Student: The target is a RING-type domain-containing protein from Bacteroidota.

Target sequence: MSQKFVECGQHGKQEMALICTHLAHSVSGDTPLGFHEHDEGDMGRPDAWCDQCNMVLDKAETEDELDEWFTSCDHKIVCVNCWDEVKIQNINTSDE

Starting minibinder: PFYNRFYIELKYLIIIIIEVKNGIYHVRFIDKNDPSRILFEEYDLSDREMSEYIPLIRKLIRQQ

The predicted pose of the binder on its target:
Amino acid sequence: MSQKFVECGQHGKQEMALICTHLAHSVSGDTPLGFHEHDEGDMGRPDAWCDQCNMVLDKAETEDELDEWFTSCDHKIVCVNCWDEVKIQNINTSDE
Amino acid sequence: PFYNRFYIELKYLIIIIIEVKNGIYHVRFIDKNDPSRILFEEYDLSDREMSEYIPLIRKLIRQQ
Repeated sequence: MSQKFVECGQHGKQEMALICTHLAHSVSGDTPLGFHEHDEGDMGRPDAWCDQCNMVLDKAETEDELDEWFTSCDHKIVCVNCWDEVKIQNINTSDE
Repeated sequence: PFYNRFYIELKYLIIIIIEVKNGIYHVRFIDKNDPSRILFEEYDLSDREMSEYIPLIRKLIRQQ
């Protein structure tokens, strides 16, 4: 049995999640960056990334290109509550 | 501000990641059965350098 957690100054001991570096630095941003997620089932929340990272992902076709994409996102570890806050701040208002 | 300390407890391994200042990290891999035994550590990692460890850490998590 394994425990995966972070000690968050605002939220205490929480499960952890991964977000791209752009989302991690977005908390003071003026414009939402978009929010895309994929749940591999190994973290407290799905992996998340912004529209910019998603455009690169859309062009990746090979396993090597997908690995390179993941590395280029420079993912940061955050707590699941910070993940939720980042999502709220970066969801584009969809016209659909 | 972001988090100063990340704790990942695996079956045989503890991984500690500490953000010592904005964008600068220390990482430590510890034998869970002998916490005084540091298996690997690296200091003063940049954001990019720390992110390069994320795929390895994820792989270790999945191998449990």

All structures and binding outcomes here are predictions, with no measurements behind them.

Are F2V and D47E worth making in the binder? Its loop residue F2 rests on target A24, and its helix residue D47 grazes target H25 and K76.

Tutor: Probably, yes. Predicted binding improves, making this the incumbent, the design to beat. V2 meets target G9, while E47 hydrogen-bonds to H25 and forms a salt bridge with K76. Glutamate's extra reach plausibly helps, though the mutations aren't separated.

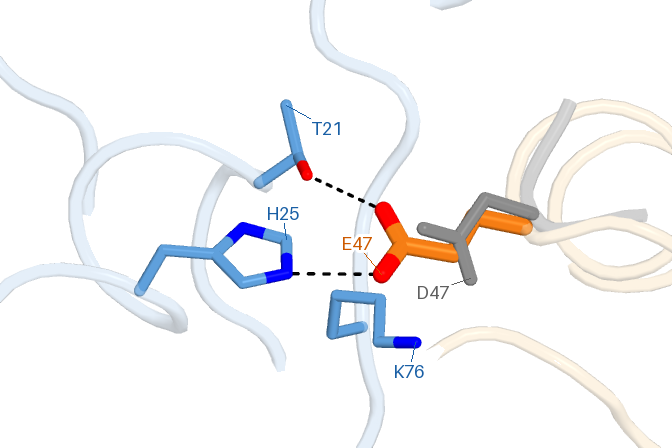
D47E, with the old side chain gray, the new one orange, and target T21, H25 and K76 blue. Throughout, dashed lines are the polar contacts of just the one model drawn; the text follows the consensus of the predictions, so the two can differ.

Student: Would R62W be a step backward? This helix arginine forms salt bridges with target E40 and D42.

Tutor: No, more like standing still in the predictions, so the incumbent stays. Tryptophan only brushes target D42, D47 and F70, suggesting those bridges are dispensable.

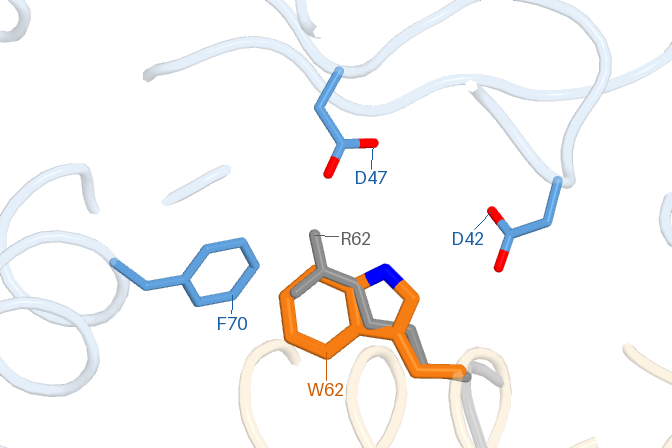
R62W near target D42, D47 and F70, with the old binder overlaid on the new pose.

Student: Is I54V favourable or unfavourable? I54, on the helix, sits against target L18, F70 and I77.

Tutor: Favourable, as modelled, and we keep it. Valine retains those neighbours and adds H75, while binder S51 hydrogen-bonds to the target's D74 and H75 backbone. A smaller side chain may let the helix settle closer.

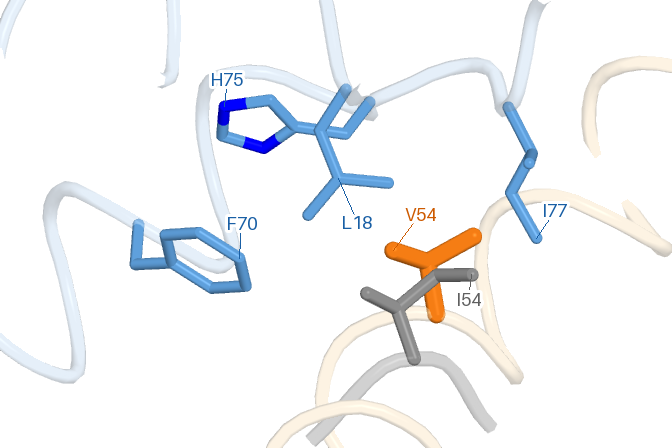
I54V beside target L18, F70, H75 and I77.

Student: Is it worth combining V2F, S51H and R62W? V2 touches target G9, S51 bonds to D74, H75 and K76, and R62 pairs with E40 and D42.

Tutor: Probably not; binding is predicted to fall. F2 stays on target G9, W62 reaches F70, and H51 leans on K76 without serine's hydrogen bonds. Losing those could matter, but the blame may be shared.

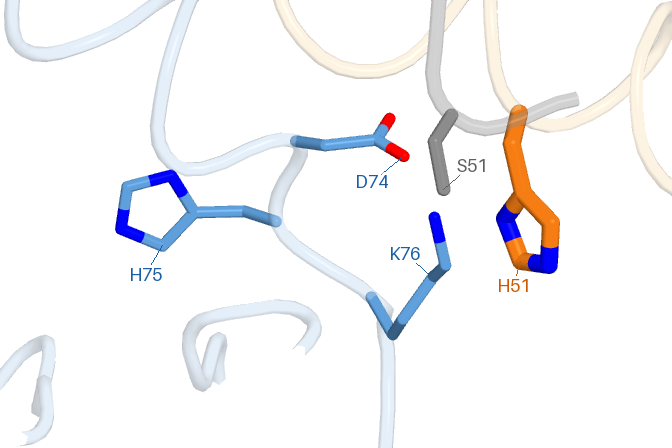
S51H beside target D74, H75 and K76.

Student: Would V2F alone, replacing the valine on target G9, be a step backward?

Tutor: Yes, predicted binding worsens. The ring finds no partner beyond G9, and binder I8 loses target K4. In this pose, the extra bulk apparently buys nothing.

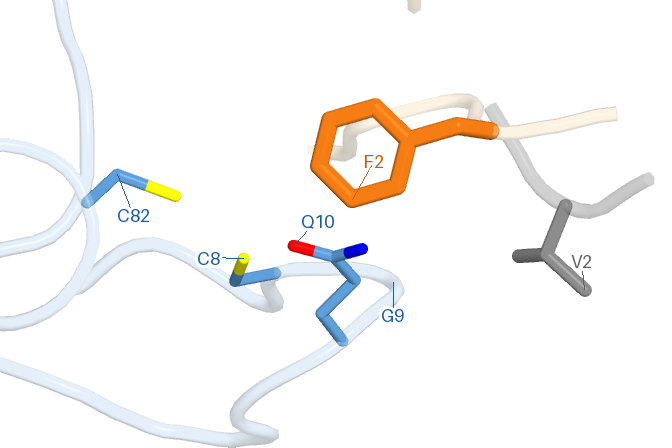
V2F near target C8, G9, Q10 and C82, with the old binder overlaid on the new pose.

Student: How about S51H, E52K and R62W: favourable or unfavourable? S51 and R62 have the polar contacts just described; E52, also helical, has no lasting target partner.

Tutor: Unfavourable, by prediction. K52 finds no partner either, W62 skims target D42 and F70, and H51 again trades hydrogen bonds for contact with K76. That recurring trade is a suspect, though never isolated.

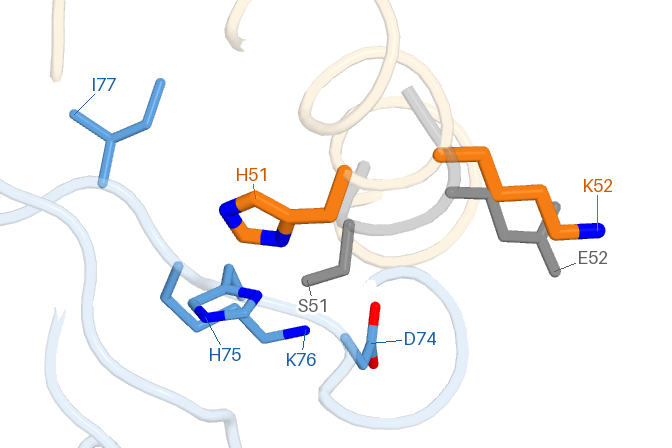
S51H and E52K with target D74, H75, K76 and I77.

Student: Are S51R and R58K worth trying? S51 holds the target's D74–K76 stretch; R58, on the helix, lies against target L18 and F70 and bridges to its D42 and D47.

Tutor: Probably not; predicted binding drops sharply, and no reliable pose emerges. Arginine might crowd serine's site, or lysine might poorly replace arginine's broad, forked tip.

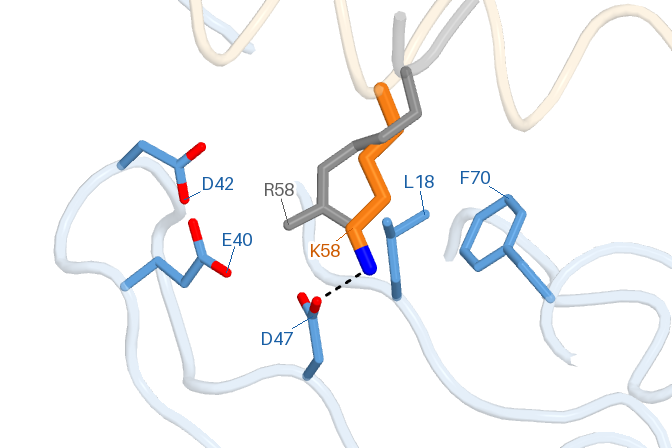
R58K with target L18, E40, D42, D47 and F70.

Student: Would V2F, V20D and S51H set us back? V2 touches target G9, S51 bonds around D74, and V20, in the second strand, makes no regular contact.

Tutor: No, they are a predicted step forward, and the new incumbent. F2 now nestles among target A24, K76, V78 and C82, and H51 meets T21 and D74. Binder Y3 pairs with target G9's backbone, and binder E19 and Y25 engage K76. D20 stays unengaged, yet may encourage this rearrangement. The value of F2 and H51 seems to depend on context.

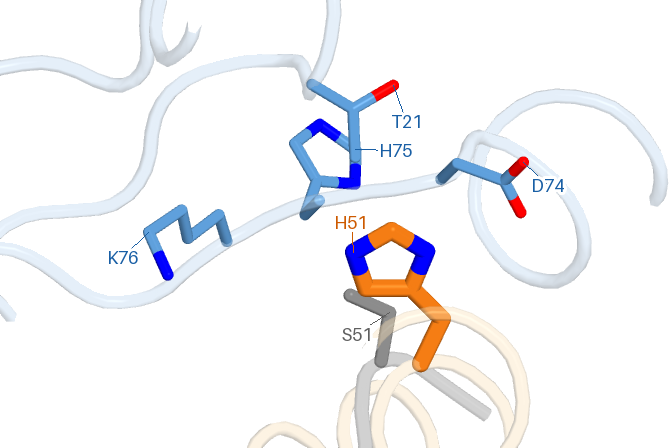
S51H with target T21, D74, H75 and K76.

Student: How would you class N4D, R5K and L10F? In the first strand, N4 touches target V6 and R5 pairs with E7's backbone. L10 is in a loop, without a steady partner.

Tutor: Strongly unfavourable in the predictions. D4 and K5 keep those contacts, and F10 gains none. Binder R62 loses its bridge to target E40, but that hardly explains so large a fall.

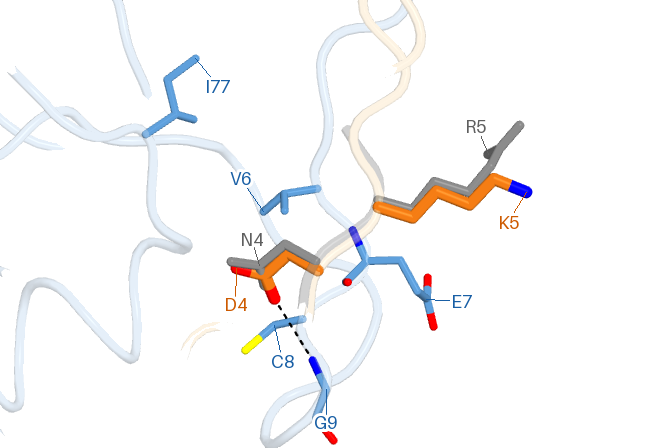
N4D and R5K with target V6, E7, C8 and G9.

Student: Are I8E, L10I and E47V worthwhile? Strand residue I8 rests on target K4 and M16, L10 is unengaged, and E47 holds H25 and K76.

Tutor: Probably not; a steep loss is predicted, with no trustworthy pose. Putting charge against methionine could hurt, as could removing the acid that pairs with target K76.

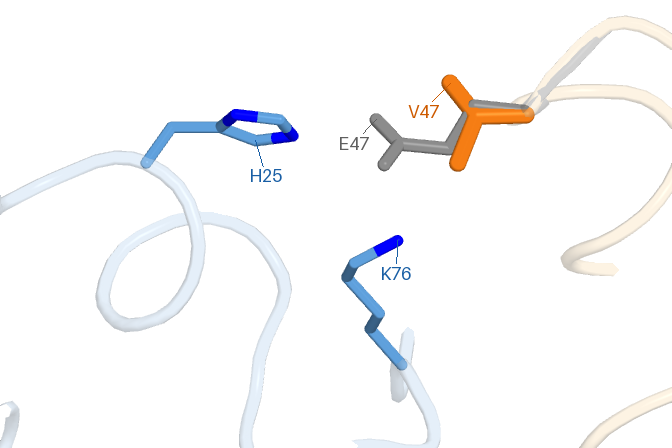
E47V near target H25 and K76, overlaid on the earlier design's pose.

Student: Would N4Y with I61E be a step backward? N4 contacts target V6, and I61, late in the helix, contacts K4.

Tutor: Yes, a large one, as computed. Y4 spreads onto target V6, C8, V78 and C82, while binder F2 loses A24, K76 and V78. E61 bridges to target K4 but approaches the negative D42. Competition between the rings and charge repulsion are both plausible.

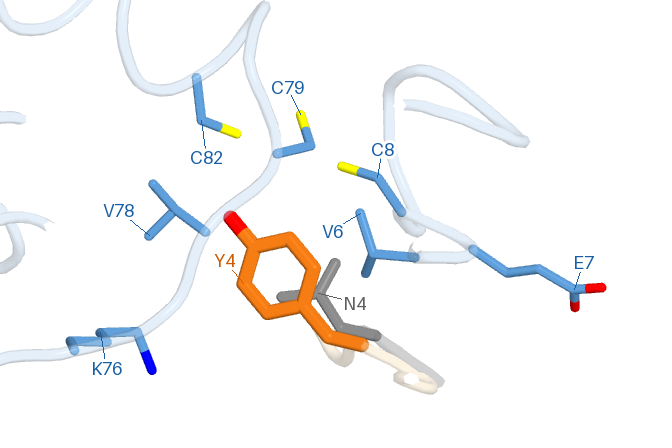
N4Y with target V6, C8, V78 and C82.

Student: Are E52K, V54I and R62W favourable together? E52 is unengaged, V54 now touches only target I77, and R62 bridges to E40 and D42.

Tutor: Favourable, the predictions say, and all three carry forward. I54 reaches target H75 as well as I77, K52 remains free, and W62 grazes D42. Binder K59 gains a salt bridge to target D67. Isoleucine may suit the rearranged interface, though no mutation earns sole credit.

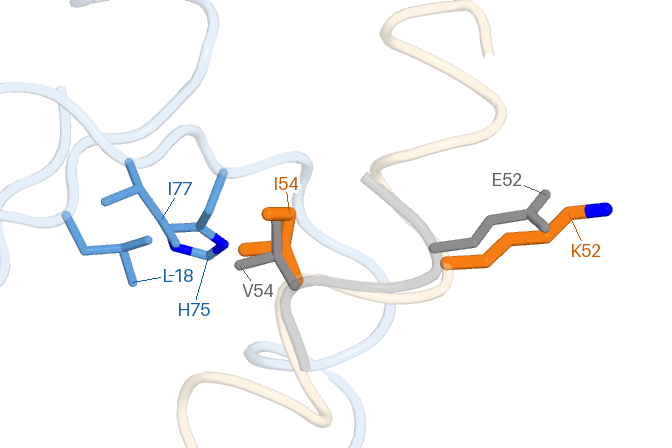
V54I and E52K with target L18, H75 and I77.

Student: Is there value in F2P, R37K and H51R? F2 occupies the target's A24 and V78 patch, loop residue R37 is unengaged, and H51 bonds to target T71 and D74.

Tutor: Probably not; weaker binding is expected. R51 forms a salt bridge with target D74, but neither P2 nor K37 holds a contact. Vacating the hydrophobic patch likely costs more than the bridge returns.

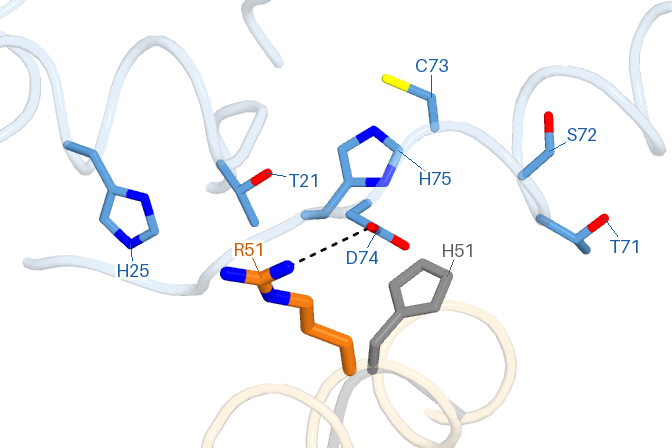
H51R with target T21, T71, D74 and H75.

Student: Would R5M, E9N and R58H lose ground? Strand residues R5 and E9 pair with the backbone of target E7 and Q3; R58 bridges to target D42 and D47.

Tutor: Yes, predicted binding worsens greatly. M5 and N9 preserve the backbone pairing. H58 hydrogen-bonds to target D47, but the salt bridges vanish. Shorter and mostly uncharged, histidine probably suits that acidic site poorly, though the other mutations may contribute.

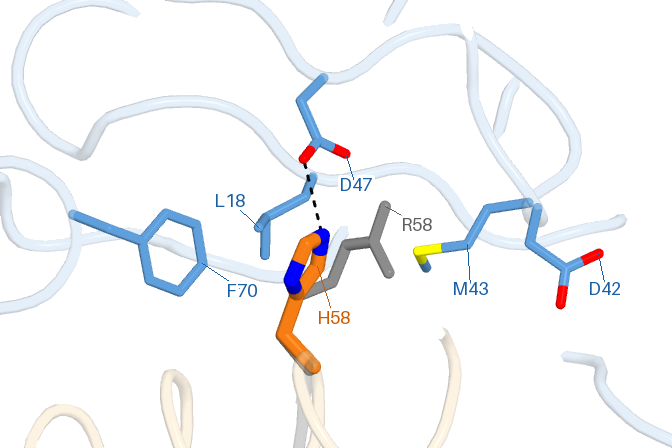
R58H with target L18, D42, M43, D47 and F70.

Student: Favourable or unfavourable: E47I with K59R? E47 holds target H25 and K76, while K59, on the helix, meets D67 and F70.

Tutor: Very unfavourable, as modelled, and the pose is uncertain. K59R preserves charge, so suspicion falls on E47I, which, like E47V, offers nothing to those polar partners.

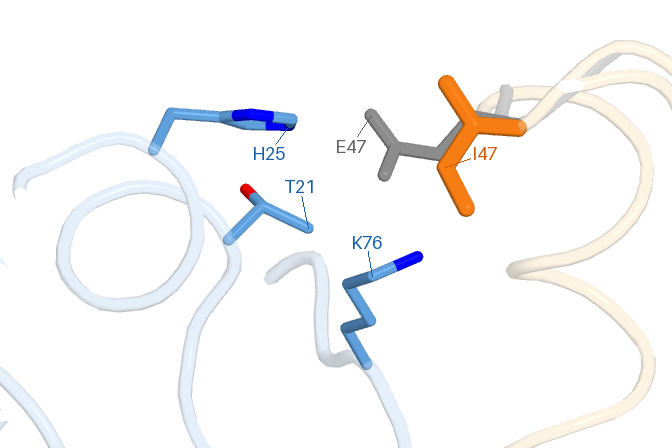
E47I near target T21, H25 and K76, overlaid on the earlier design's pose.

Student: Are P1Q, L45R and L56F worth a round? P1's backbone bonds to target Q10. Neither L45, in the fourth strand, nor L56, in the helix, has a steady partner.

Tutor: Probably, yes. A gain is predicted, giving a new incumbent. Q1 keeps the backbone bond, and R45 and F56 stay off the target, so contacts don't explain the improvement.

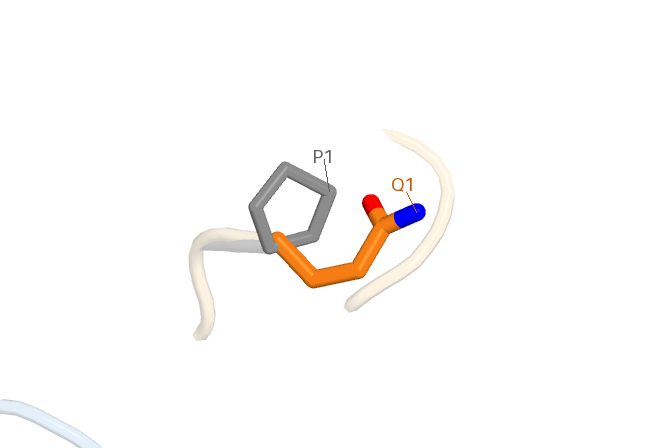
P1Q, with no target residue close enough to be drawn.

Student: Would Y3F and E9M be a retreat? Y3, in the opening loop, pairs with target G9; E9 lies along S2 and Q3, hydrogen-bonding to Q3.

Tutor: Yes, predicted binding falls heavily, leaving no dependable pose. Both mutations remove polar groups flanking the paired strand, which might loosen it.

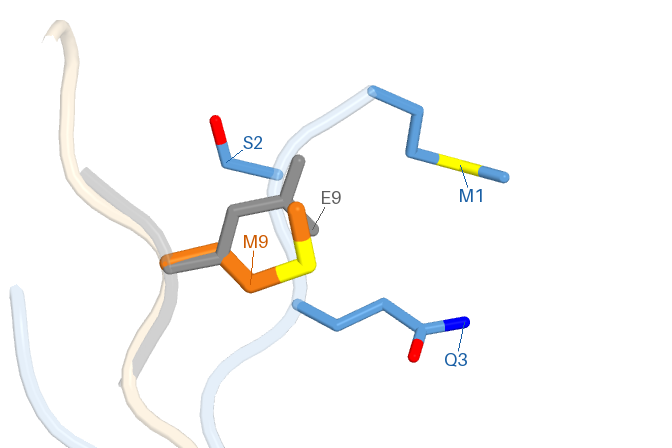
E9M near target M1, S2 and Q3, overlaid on the earlier design's pose.

Student: What is the verdict on Y7F, E19P and P55L? Y7 pairs with target F5 and touches Q3, E19 in the second strand bridges to K76, and helix residue P55 contacts F70 and T71.

Tutor: Markedly unfavourable by prediction, with no convincing placement. Proline at 19 removes both a charge and a backbone hydrogen-bond donor, potentially disrupting the binder's sheet, but its effect isn't isolated.

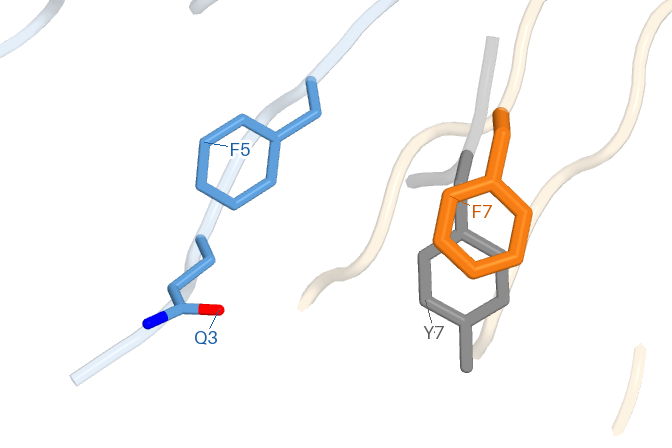
Y7F beside target Q3 and F5.

Student: Is Y3G worth it? The tyrosine both rests on target G9 and bonds to its backbone.

Tutor: Probably not; binding is predicted to decline. Glycine keeps the backbone bond but loses the packing, while binder Q1 loses target Q10 and binder F2 loses A24 and K76. A floppier loop may position F2 less well.

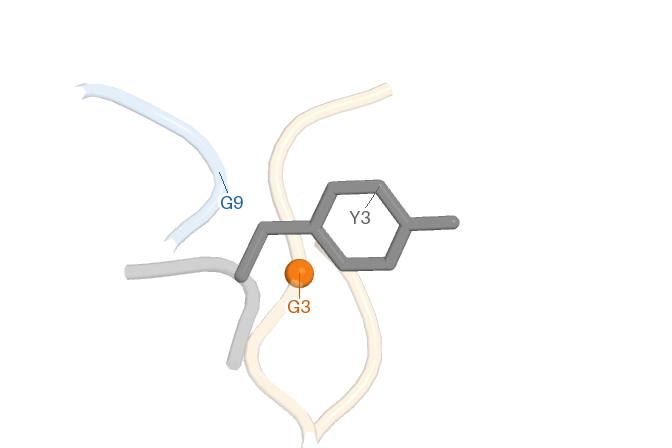
Y3G beside target G9.

Student: Which design comes out best?

Tutor: The incumbent that gained P1Q, L45R and L56F, which also carries V20D, D47E, S51H, E52K and R62W. It is predicted to bind far better than the start, with a confidently modelled interface.

Its sequence: QFYNRFYIELKYLIIIIIEDKNGIYHVRFIDKNDPSRILFEEYDRSEREMHKYIPFIRKLIWQQ

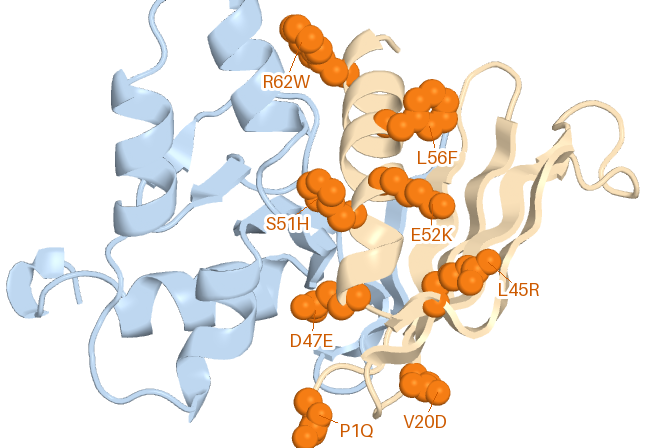
The final complex, with the target pale blue, the binder pale orange, and side chains differing from the start as orange spheres.

Student: So what does this target want from a binder?

Tutor: The predictions favor a strand pairing with target Q3, F5 and E7, with hydrophobic binder F6 and I8 covering target M16 and its neighbours. Ahead of that strand, they favor tyrosine at 3 and, in the final pose, phenylalanine at 2 against target A24 and V78.

On the helix, they favor glutamate at 47 for target H25 and K76, a branched hydrophobic residue at 54 for I77, and arginine at 58 for the target's acidic D42 and D47. Binder E19 and K59 add salt bridges to target K76 and D67. Position 51 takes serine or histidine depending on context, and 62 tolerates arginine or tryptophan.

They disfavor glycine at 3. Less certainly, since these came in combinations, they argue against hydrophobic residues at 47, acids at 8 or 61, proline at 2 or 19, a bulky ring at 4, and replacing R58.